# Fitting a minibinder to a nuclear transport factor 2 family protein

A phenylalanine stood out from a row of strands on the target, a greasy ring amid small and nonpolar side chains, with charged residues around the rim. The target was a nuclear transport factor 2 family protein from an unclassified Methylobacterium, and the binder was a three-helix minibinder of 68 residues. All structures and binding effects here were predicted by computer rather than measured.

Target sequence: MTSEEGTALIRAMFEAFCDLDRPVEEIAAYFAPGYVQRVDGREFGREGFLDHLRALRTTLRRLDFVIEQIVCDGASAASVHVAHALKRTGEAVRVKVIAFYKLEHGQISLVDELTRLVHGDASDRDLAFVRHA

Starting binder: GSSFLDKFLEEAKEFFEEADDEDLEHLIRAAEAFAKDGSSSGSNAKKFKEFAKALIDAAKKAAKKKRQ

Backbone model:
């Protein structure tokens, strides 16, 4: 996969992620069968990630990503981006993220994220991967 | 370097200043894994390795400073 194709894949994934009406299965197609997600040292497999995504969507009215920088060599990528969310409760949340990616066979096989809460409650720090009890 | 690299490092500085030792170790491991696997050739591959190395060096410096 070229650097341009890898960058486009990641941007398309973010666009799909922001569409709260899109079936989760369509978002899952961006991720490899053995996908691993890490967020601030917490690790999730593919199904754990999808469960978090389902839970996240129940708490949000809007979700947008602003990708400030992204670089890809075709097999690996890195980004700095900001997640902007509006909770159904009316609260705004912003999280700045440094992420590292592995890509294989046109899919994302790893995302390793470090997050920094810019605005919002401390419990919202891992916004994209909030789980509900 | 490039304006991309400079901007990324500037934004990462706040992460380093606020991160505890565990978060910094995680960042270093993630960046090291990234740099090791980025073995393809090309102009983007070179930028990637320089970027990962700069990020690792900054994180290690921040970790050393916090222990002083």
């Amino acid at each position: 996969m070229t650097s341009e194709e890898g960058t486009a894949l990641i941007r398309a994934m973010f666009e799909a992620f922001c569409d709260l009406d899109r079936p989760v299965e369509e978002i899952a197609a961006y991720f490899a069968p053995g996908y691993v997600q890490r967020v601030d040292g917490r690790e999730f497999g593919r199904e754990g990630f999808l469960d978090h995504l389902r839970a996240l969507r129940t708490t949000l009215r809007r979700l947008d990503f602003v990708i400030e920088q992204i670089v890809c060599d075709g097999a690996s990528a890195a980004s700095v981006h900001v997640a902007h969310a509006l909770k159904r409760t009316g609260e705004a949340v912003r999280v700045k993220v440094i992420a590292f990616y592995k890509l294989e066979h046109g899919q994302i096989s790893l995302v390793d994220e470090l997050t920094r809460l810019v605005h919002g409650d401390a419990s919202d720090r891992d916004l994209a991967f909030v789980r509900h009890a | 370097g490039s304006s991309f690299l400079d901007k990324f490092l500037e934004e990462a500085k706040e992460f380093f200043e606020e991160a505890d030792d565990e978060d910094l170790e995680h960042l270093i491991r993630a960046a090291e894994a990234f740099a090791k696997d980025g073995s393809s050739s090309g102009s983007n591959a070179k930028k990637f390795k320089e970027f990962a190395k700069a990020l690792i060096d900054a994180a290690k410096k921040a970790a050393k400073k916090k222990r002083q």

At the start, the binder's second and third helices covered that ring, target Phe100, while its first helix reached from target Val71 to Arg116. Each step changed the best design so far, called the parent.

Step 1. A quick pass on phenylalanine 34 to tyrosine suggested weaker predicted binding. In the binder's second helix, Phe34 had rested on target Ser76, Ala77 and Phe100. The variant could not be placed reliably, so a cost for burying the added hydroxyl was only a guess.

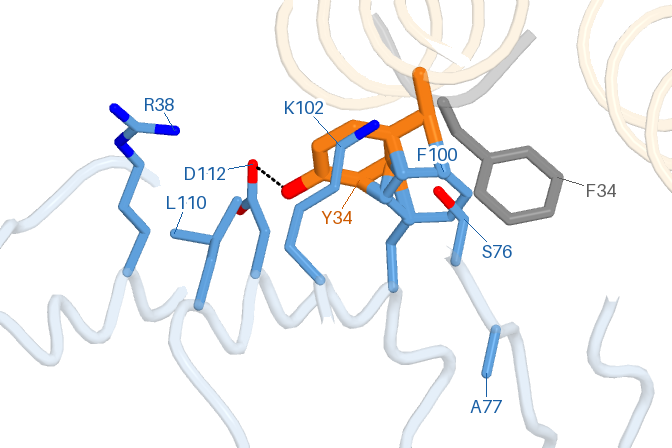
Phenylalanine 34 to tyrosine, with the old side chain gray, the new one orange, and target residues including Ser76, Ala77 and Phe100 blue. Only one of the repeated predictions is pictured each time, with dashes for its possible hydrogen bonds; a bond that most other predictions lack is treated as absent in the text.

Step 2. The histidine 26 to lysine variant behaved as a compromised binder in the model. His26, also in the binder's second helix, had hydrogen-bonded to target Asp112 and touched Leu114. Lysine could in principle pair with aspartate, but no trustworthy arrangement emerged.

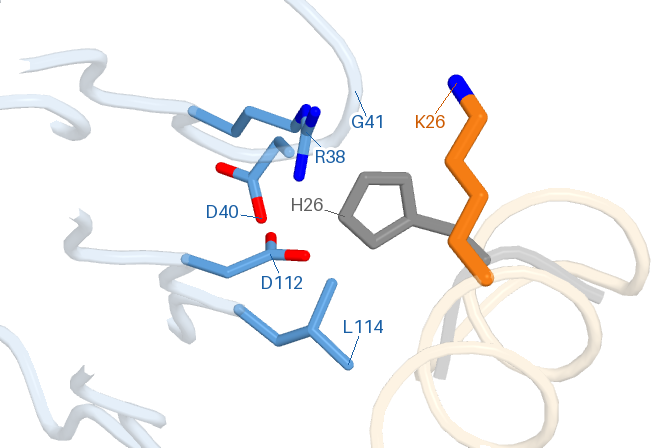
Histidine 26 to lysine, near target Asp40, Asp112 and Leu114.

Step 3. The predicted effect of phenylalanine 48 to glutamate with phenylalanine 51 to tyrosine was negative. In the binder's third helix, Phe48 had covered target Val71, Cys72 and Asp73, and Phe51 had met target Ala78. The new placement was uncertain, though an acid near Asp73 or a buried hydroxyl could each have been costly.

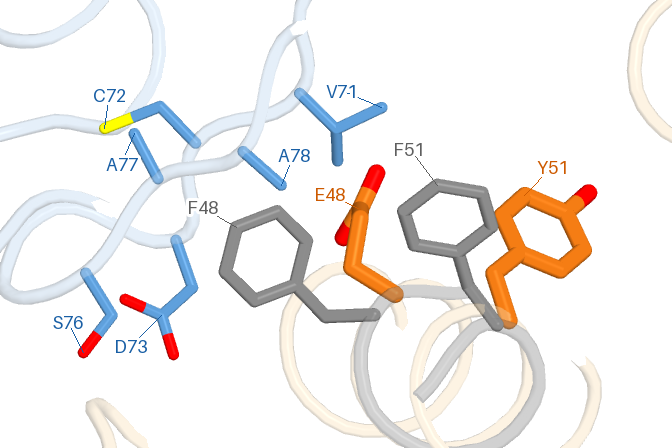
Phenylalanine 48 to glutamate and phenylalanine 51 to tyrosine, overlaid on the parent's pose near target Val71, Asp73 and Ala78.

Step 4. Grafting phenylalanine 8 to histidine and alanine 45 to valine onto the parent greatly loosened its modelled grip. Binder Phe8, in the first helix, had lain against target Gln69, Ser79 and Val80, while binder Ala45 had no consistent partner. That cast suspicion on the more polar histidine, but the changes came together and gave no dependable complex.

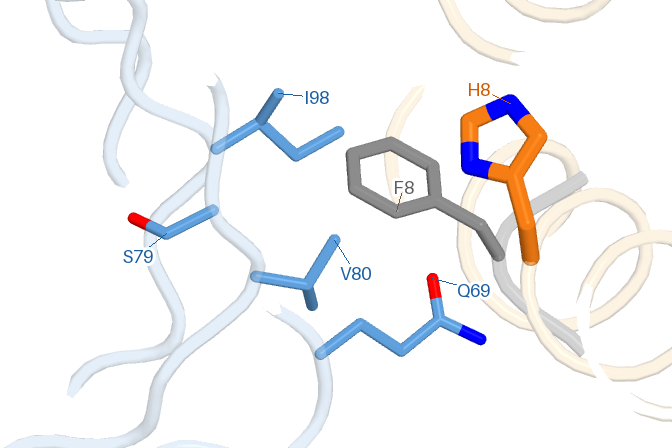
Phenylalanine 8 to histidine, near target Gln69, Ser79 and Val80.

Step 5. Glutamate 18 to arginine seemed to hurt predicted binding. From a binder loop, Glu18 had formed a salt bridge with target Arg116. Reversing the charge plausibly turned attraction into repulsion, although the variant's position was left unresolved.

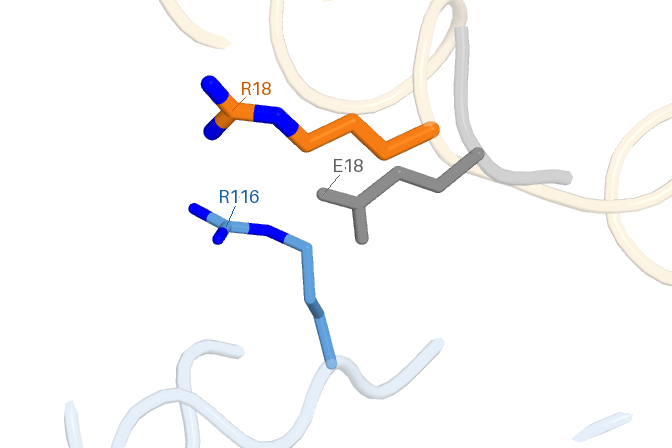
Glutamate 18 to arginine, beside target Arg116.

Step 6. The phenylalanine 48 to leucine variant behaved as a greatly improved binder in the model and became the parent. Leucine kept target Val71 and Asp73, left Cys72, and reached Ser76, Ala77 and Ala78. The smaller, branched side chain apparently settled in where the rigid ring could not. Elsewhere, binder Phe8 gained target Ile70 and Val71, and binder His26 moved its hydrogen bond from target Asp112 to the backbone of Asp40.

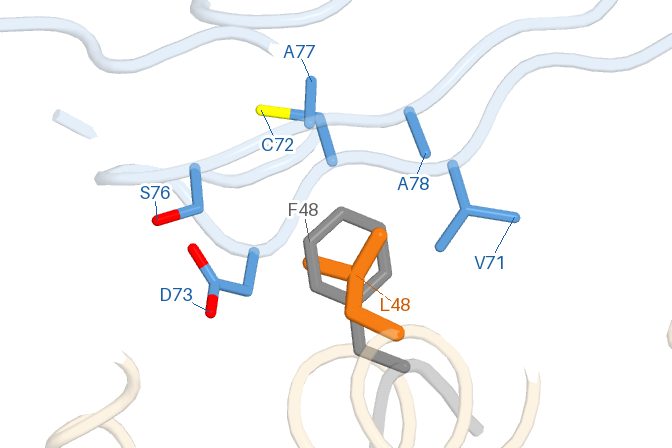
Phenylalanine 48 to leucine, among target Val71, Asp73, Ser76, Ala77 and Ala78.

Step 7. The effect of leucine 27 to phenylalanine with alanine 30 to serine on computed binding was negative. In the binder's second helix, Phe27 kept target Leu114 and added Ile98 and Phe100, while Ser30 hydrogen-bonded to target Asp112. However, binder Phe8 lost target Ile70 and Val71, so the local gains may have cost the first helix its seating.

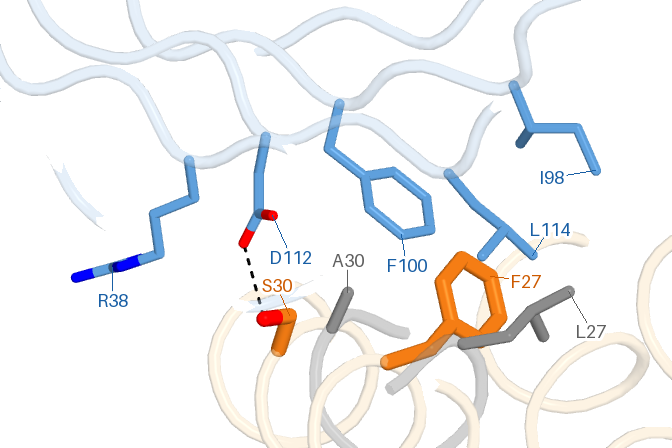
Leucine 27 to phenylalanine and alanine 30 to serine, near target Ile98, Phe100, Asp112 and Leu114.

Step 8. Putting asparagine 44 to glycine into the parent sharply loosened its predicted grip. Asn44, in the binder's third helix, had nestled against target Val71 through Asp73 and hydrogen-bonded to the Cys72 backbone. Glycine only grazed that stretch. Losing the bond probably mattered, as might glycine's tendency to destabilize helices.

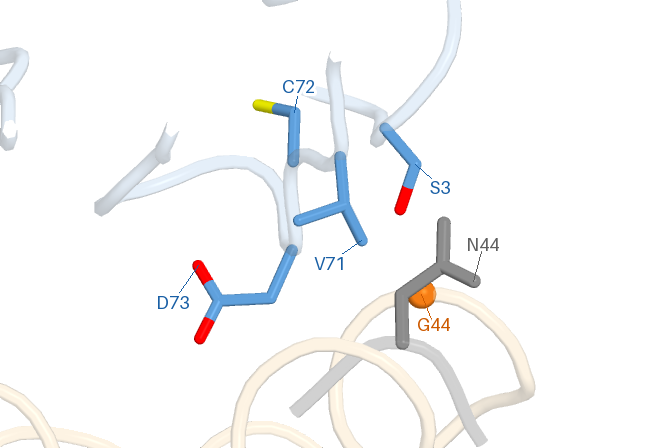
Asparagine 44 to glycine, near target Ser3, Val71, Cys72 and Asp73.

Step 9. A quick pass on phenylalanine 8 to methionine predicted roughly unchanged binding, and the parent stayed. The ring had spanned target Gln69 through Val71 and Ala78 through Val80, whereas methionine touched only Gln69 and Ser79. A flexible nonpolar side chain seemed sufficient despite its smaller footprint.

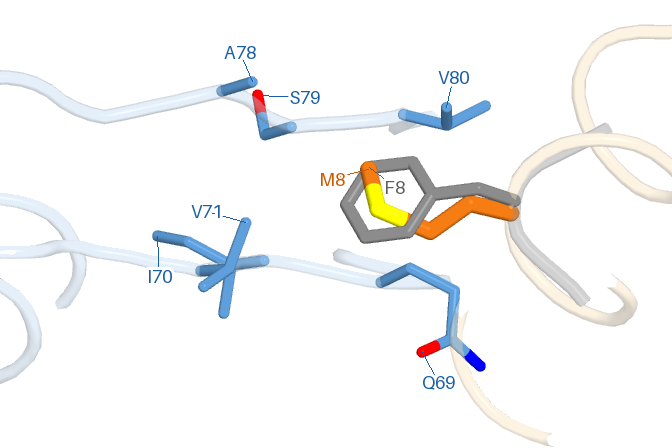
Phenylalanine 8 to methionine, near target Gln69, Val71, Ser79 and Val80.

Step 10. The phenylalanine 8 to tyrosine variant was modelled as a poorer binder. Tyrosine hydrogen-bonded to the backbone of target Ile70, Val71 and Ala78, but lost contact with Ser79. Those bonds may not have repaid the cost of taking a hydroxyl out of water, a cost that phenylalanine and methionine both avoided.

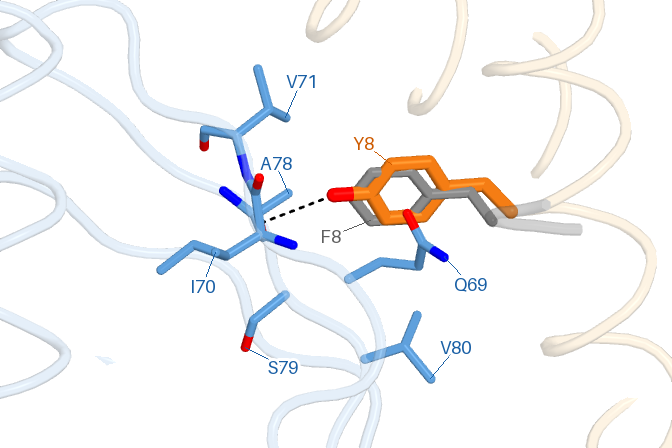
Phenylalanine 8 to tyrosine, near target Ile70, Val71 and Ala78.

Step 11. Alanine 30 to isoleucine had a negative effect on predicted binding. Alanine had touched target Phe100 and Leu114, and isoleucine traded Leu114 for the charged Asp112. Neighbouring binder Ala31 lost target Phe100, and binder Asp23 came near the like-charged target Asp40, suggesting that the bulk nudged the second helix.

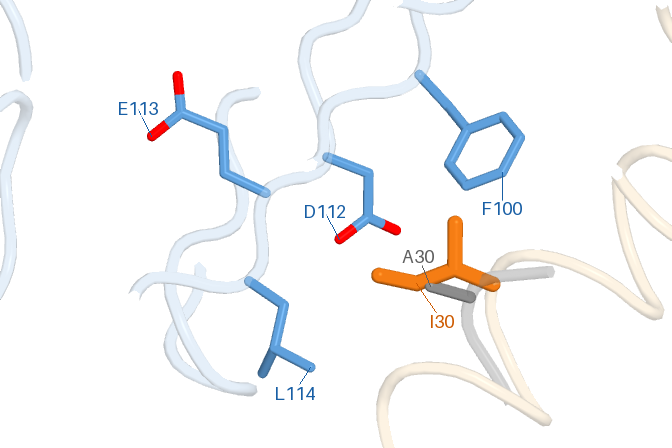
Alanine 30 to isoleucine, near target Phe100, Asp112 and Leu114.

Step 12. Grafting alanine 45 to methionine onto the parent loosened its computed grip. Both side chains leaned on target Asp73 from the third helix, and binder Asn44 gained a hydrogen bond to target Ser3. The contacts did not explain the decline.

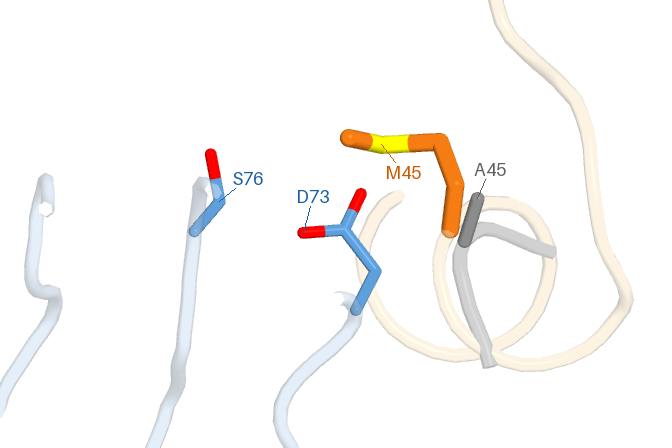
Alanine 45 to methionine, beside target Asp73 and Ser76.

Step 13. Alanine 31 to tryptophan seemed to hurt predicted binding badly. Both residues met target Phe100, but in the first helix, binder Lys7 lost target Gln69 and binder Phe8 lost target Ile70 and Val71. The large ring probably acted as a wedge in a space suited to a methyl group.

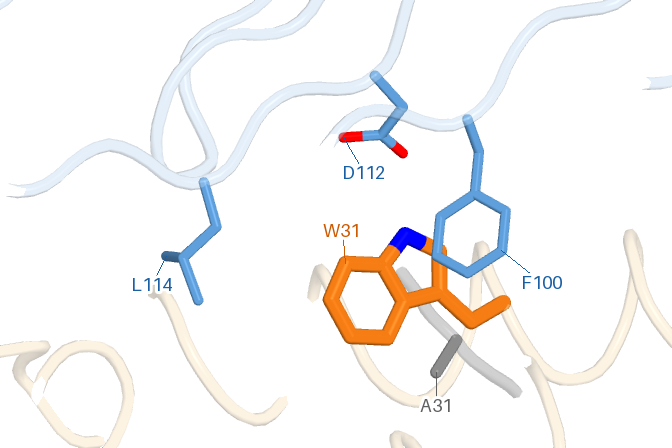
Alanine 31 to tryptophan, near target Phe100, Asp112 and Leu114.

Step 14. The phenylalanine 34 to tyrosine variant, now made on the Leu48 parent, behaved as a severely compromised binder in the model. Phe34 had contacted target Ser76, Ala77, Phe100 and Lys102. Tyrosine again yielded no convincing placement, strengthening the inference that this spot could not accommodate a hydroxyl.

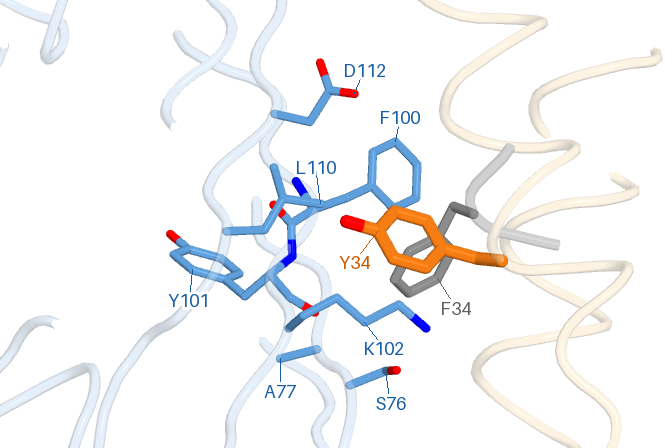
Phenylalanine 34 to tyrosine, among target Ser76, Ala77, Phe100 and Lys102.

Step 15. The computed effect of alanine 30 to arginine was strongly negative. Arginine kept target Phe100 and made a salt bridge with Asp112, but left Leu114 and approached the positive Arg38. Binder Ala31 lost target Phe100, as it had with isoleucine. Crowding and repulsion likely outweighed the new pairing.

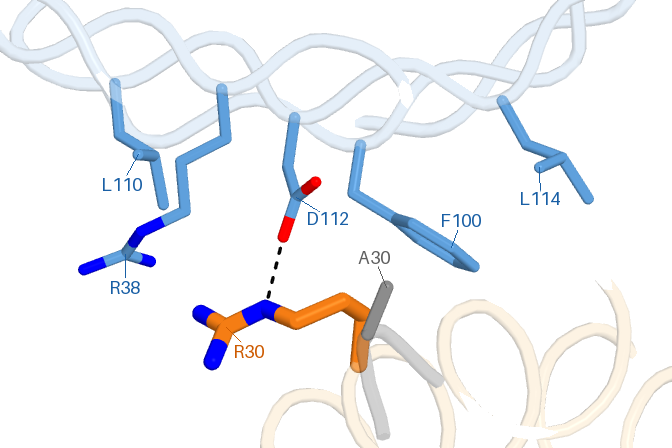
Alanine 30 to arginine, near target Arg38, Phe100 and Asp112.

Step 16. Adding alanine 45 to tyrosine and leucine 48 to serine greatly loosened the parent's predicted grip. Tyrosine lost alanine's hold on target Asp73. Serine hydrogen-bonded to that aspartate but gave up leucine's packing against target Val71 and Ser76 through Ala78. Emptying that patch was a plausible cause, though neither change was tested alone.

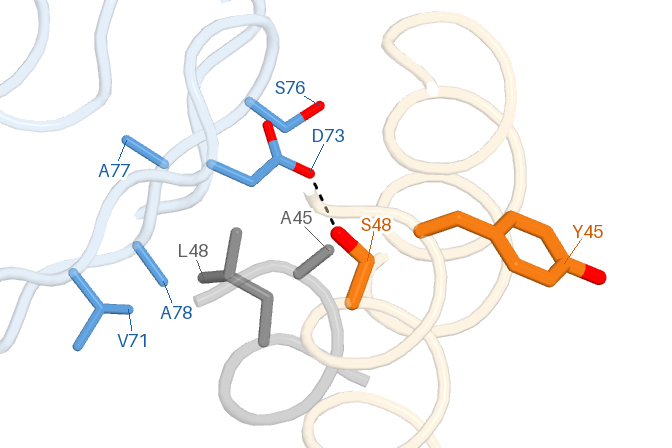
Alanine 45 to tyrosine and leucine 48 to serine, near target Val71, Asp73 and Ala78.

Step 17. A quick pass on glutamate 14 to tryptophan with serine 40 to tyrosine suggested stronger predicted binding, and both were carried forward. Glu14, in the binder's first helix, had only brushed target Lys96, Arg116 and Val118. Now binder Trp14 and Phe15 hydrogen-bonded through their backbones to target Arg116, although binder Phe15 and Glu18 stopped packing against it. In a binder loop, Ser40 had skimmed target Asp73, whereas Tyr40 rested on target Ser76. Either aromatic side chain could have helped by covering more of the rim.

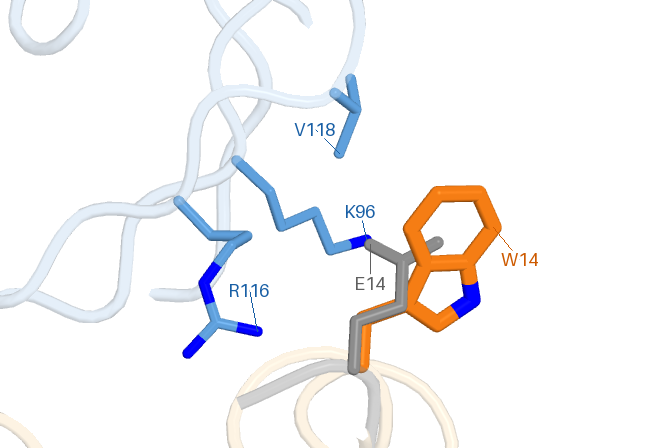
Glutamate 14 to tryptophan, near target Lys96, Arg116 and Val118.

Step 18. The glycine 38 to isoleucine variant was modelled as an improved binder and became the parent. This loop glycine had made no lasting contact, and isoleucine only lightly touched target Asp73 and Ser76. However, binder Tyr40 gained target Gly74 and Ala75, and binder Asn44 hydrogen-bonded to target Ser3. The benefit may have been indirect, through a less flexible loop.

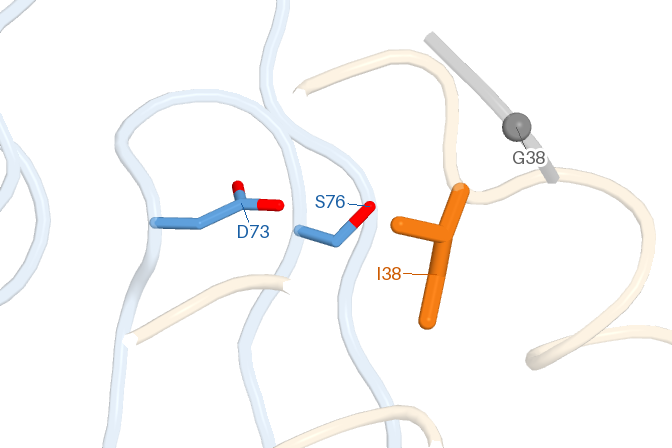
Glycine 38 to isoleucine, beside target Asp73 and Ser76.

Step 19. The predicted effect of leucine 27 to phenylalanine with leucine 55 to isoleucine was strongly negative. Phe27 reached beyond target Leu114 to Ile98, Phe100 and Glu113, while Ile55, in the binder's third helix, kept target Phe100 and added Ile98. The binder shifted, and its Phe8 lost target Gln69, Ile70 and Val71. The resemblance to step 7 pointed to bulk at position 27, but that change was never isolated.

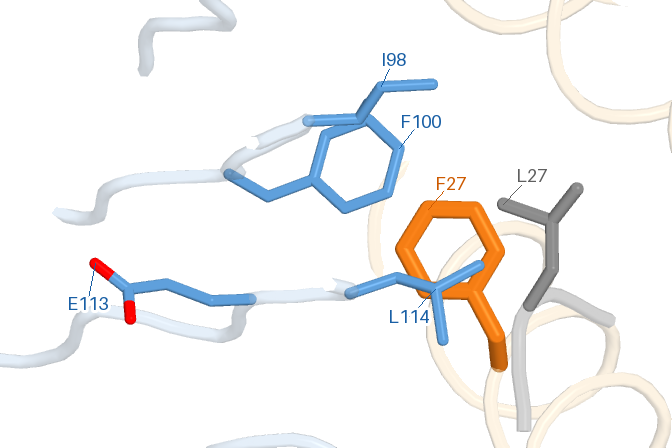
Leucine 27 to phenylalanine, near target Ile98, Phe100, Glu113 and Leu114.

The best design came from step 18 and was predicted to bind far better than the start, with a confidently modelled interface. It carried glutamate 14 to tryptophan, glycine 38 to isoleucine, serine 40 to tyrosine and phenylalanine 48 to leucine.

Final binder: GSSFLDKFLEEAKWFFEEADDEDLEHLIRAAEAFAKDISYSGSNAKKLKEFAKALIDAAKKAAKKKRQ

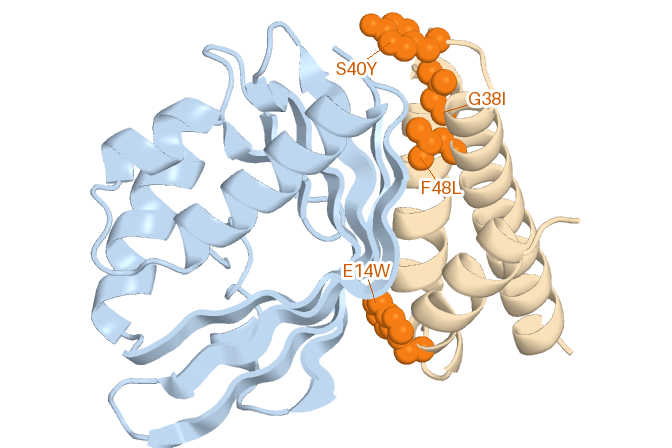
The final complex, with the target pale blue, the binder pale orange, and side chains that differ from the start as orange spheres.

What did this target want from a binder? The predictions favored a closely fitted nonpolar centre. Over target Phe100, that meant alanines at binder positions 30 and 31 and phenylalanine at 34, with leucines retained at 27 and 55. Near target Val71 and Ala78, they favored leucine at binder position 48 and phenylalanine or methionine at 8.

At the rim, they favored binder Asn44 bonding to the target Cys72 backbone, binder His26 by target Asp40, and isoleucine over glycine at binder position 38. Binder Trp14 and Tyr40 were favored as a pair, ending against target Lys96 through Ile98 and Arg116, and target Asp73 through Ala75, respectively.

The predictions argued against tyrosine at binder positions 8 and 34, added bulk at 30, 31 and 45, glycine at 44, lysine at 26, and arginine at 18 facing target Arg116. An extra hydrogen bond or salt bridge was no guarantee of better predicted binding, especially when existing packing was lost along the way.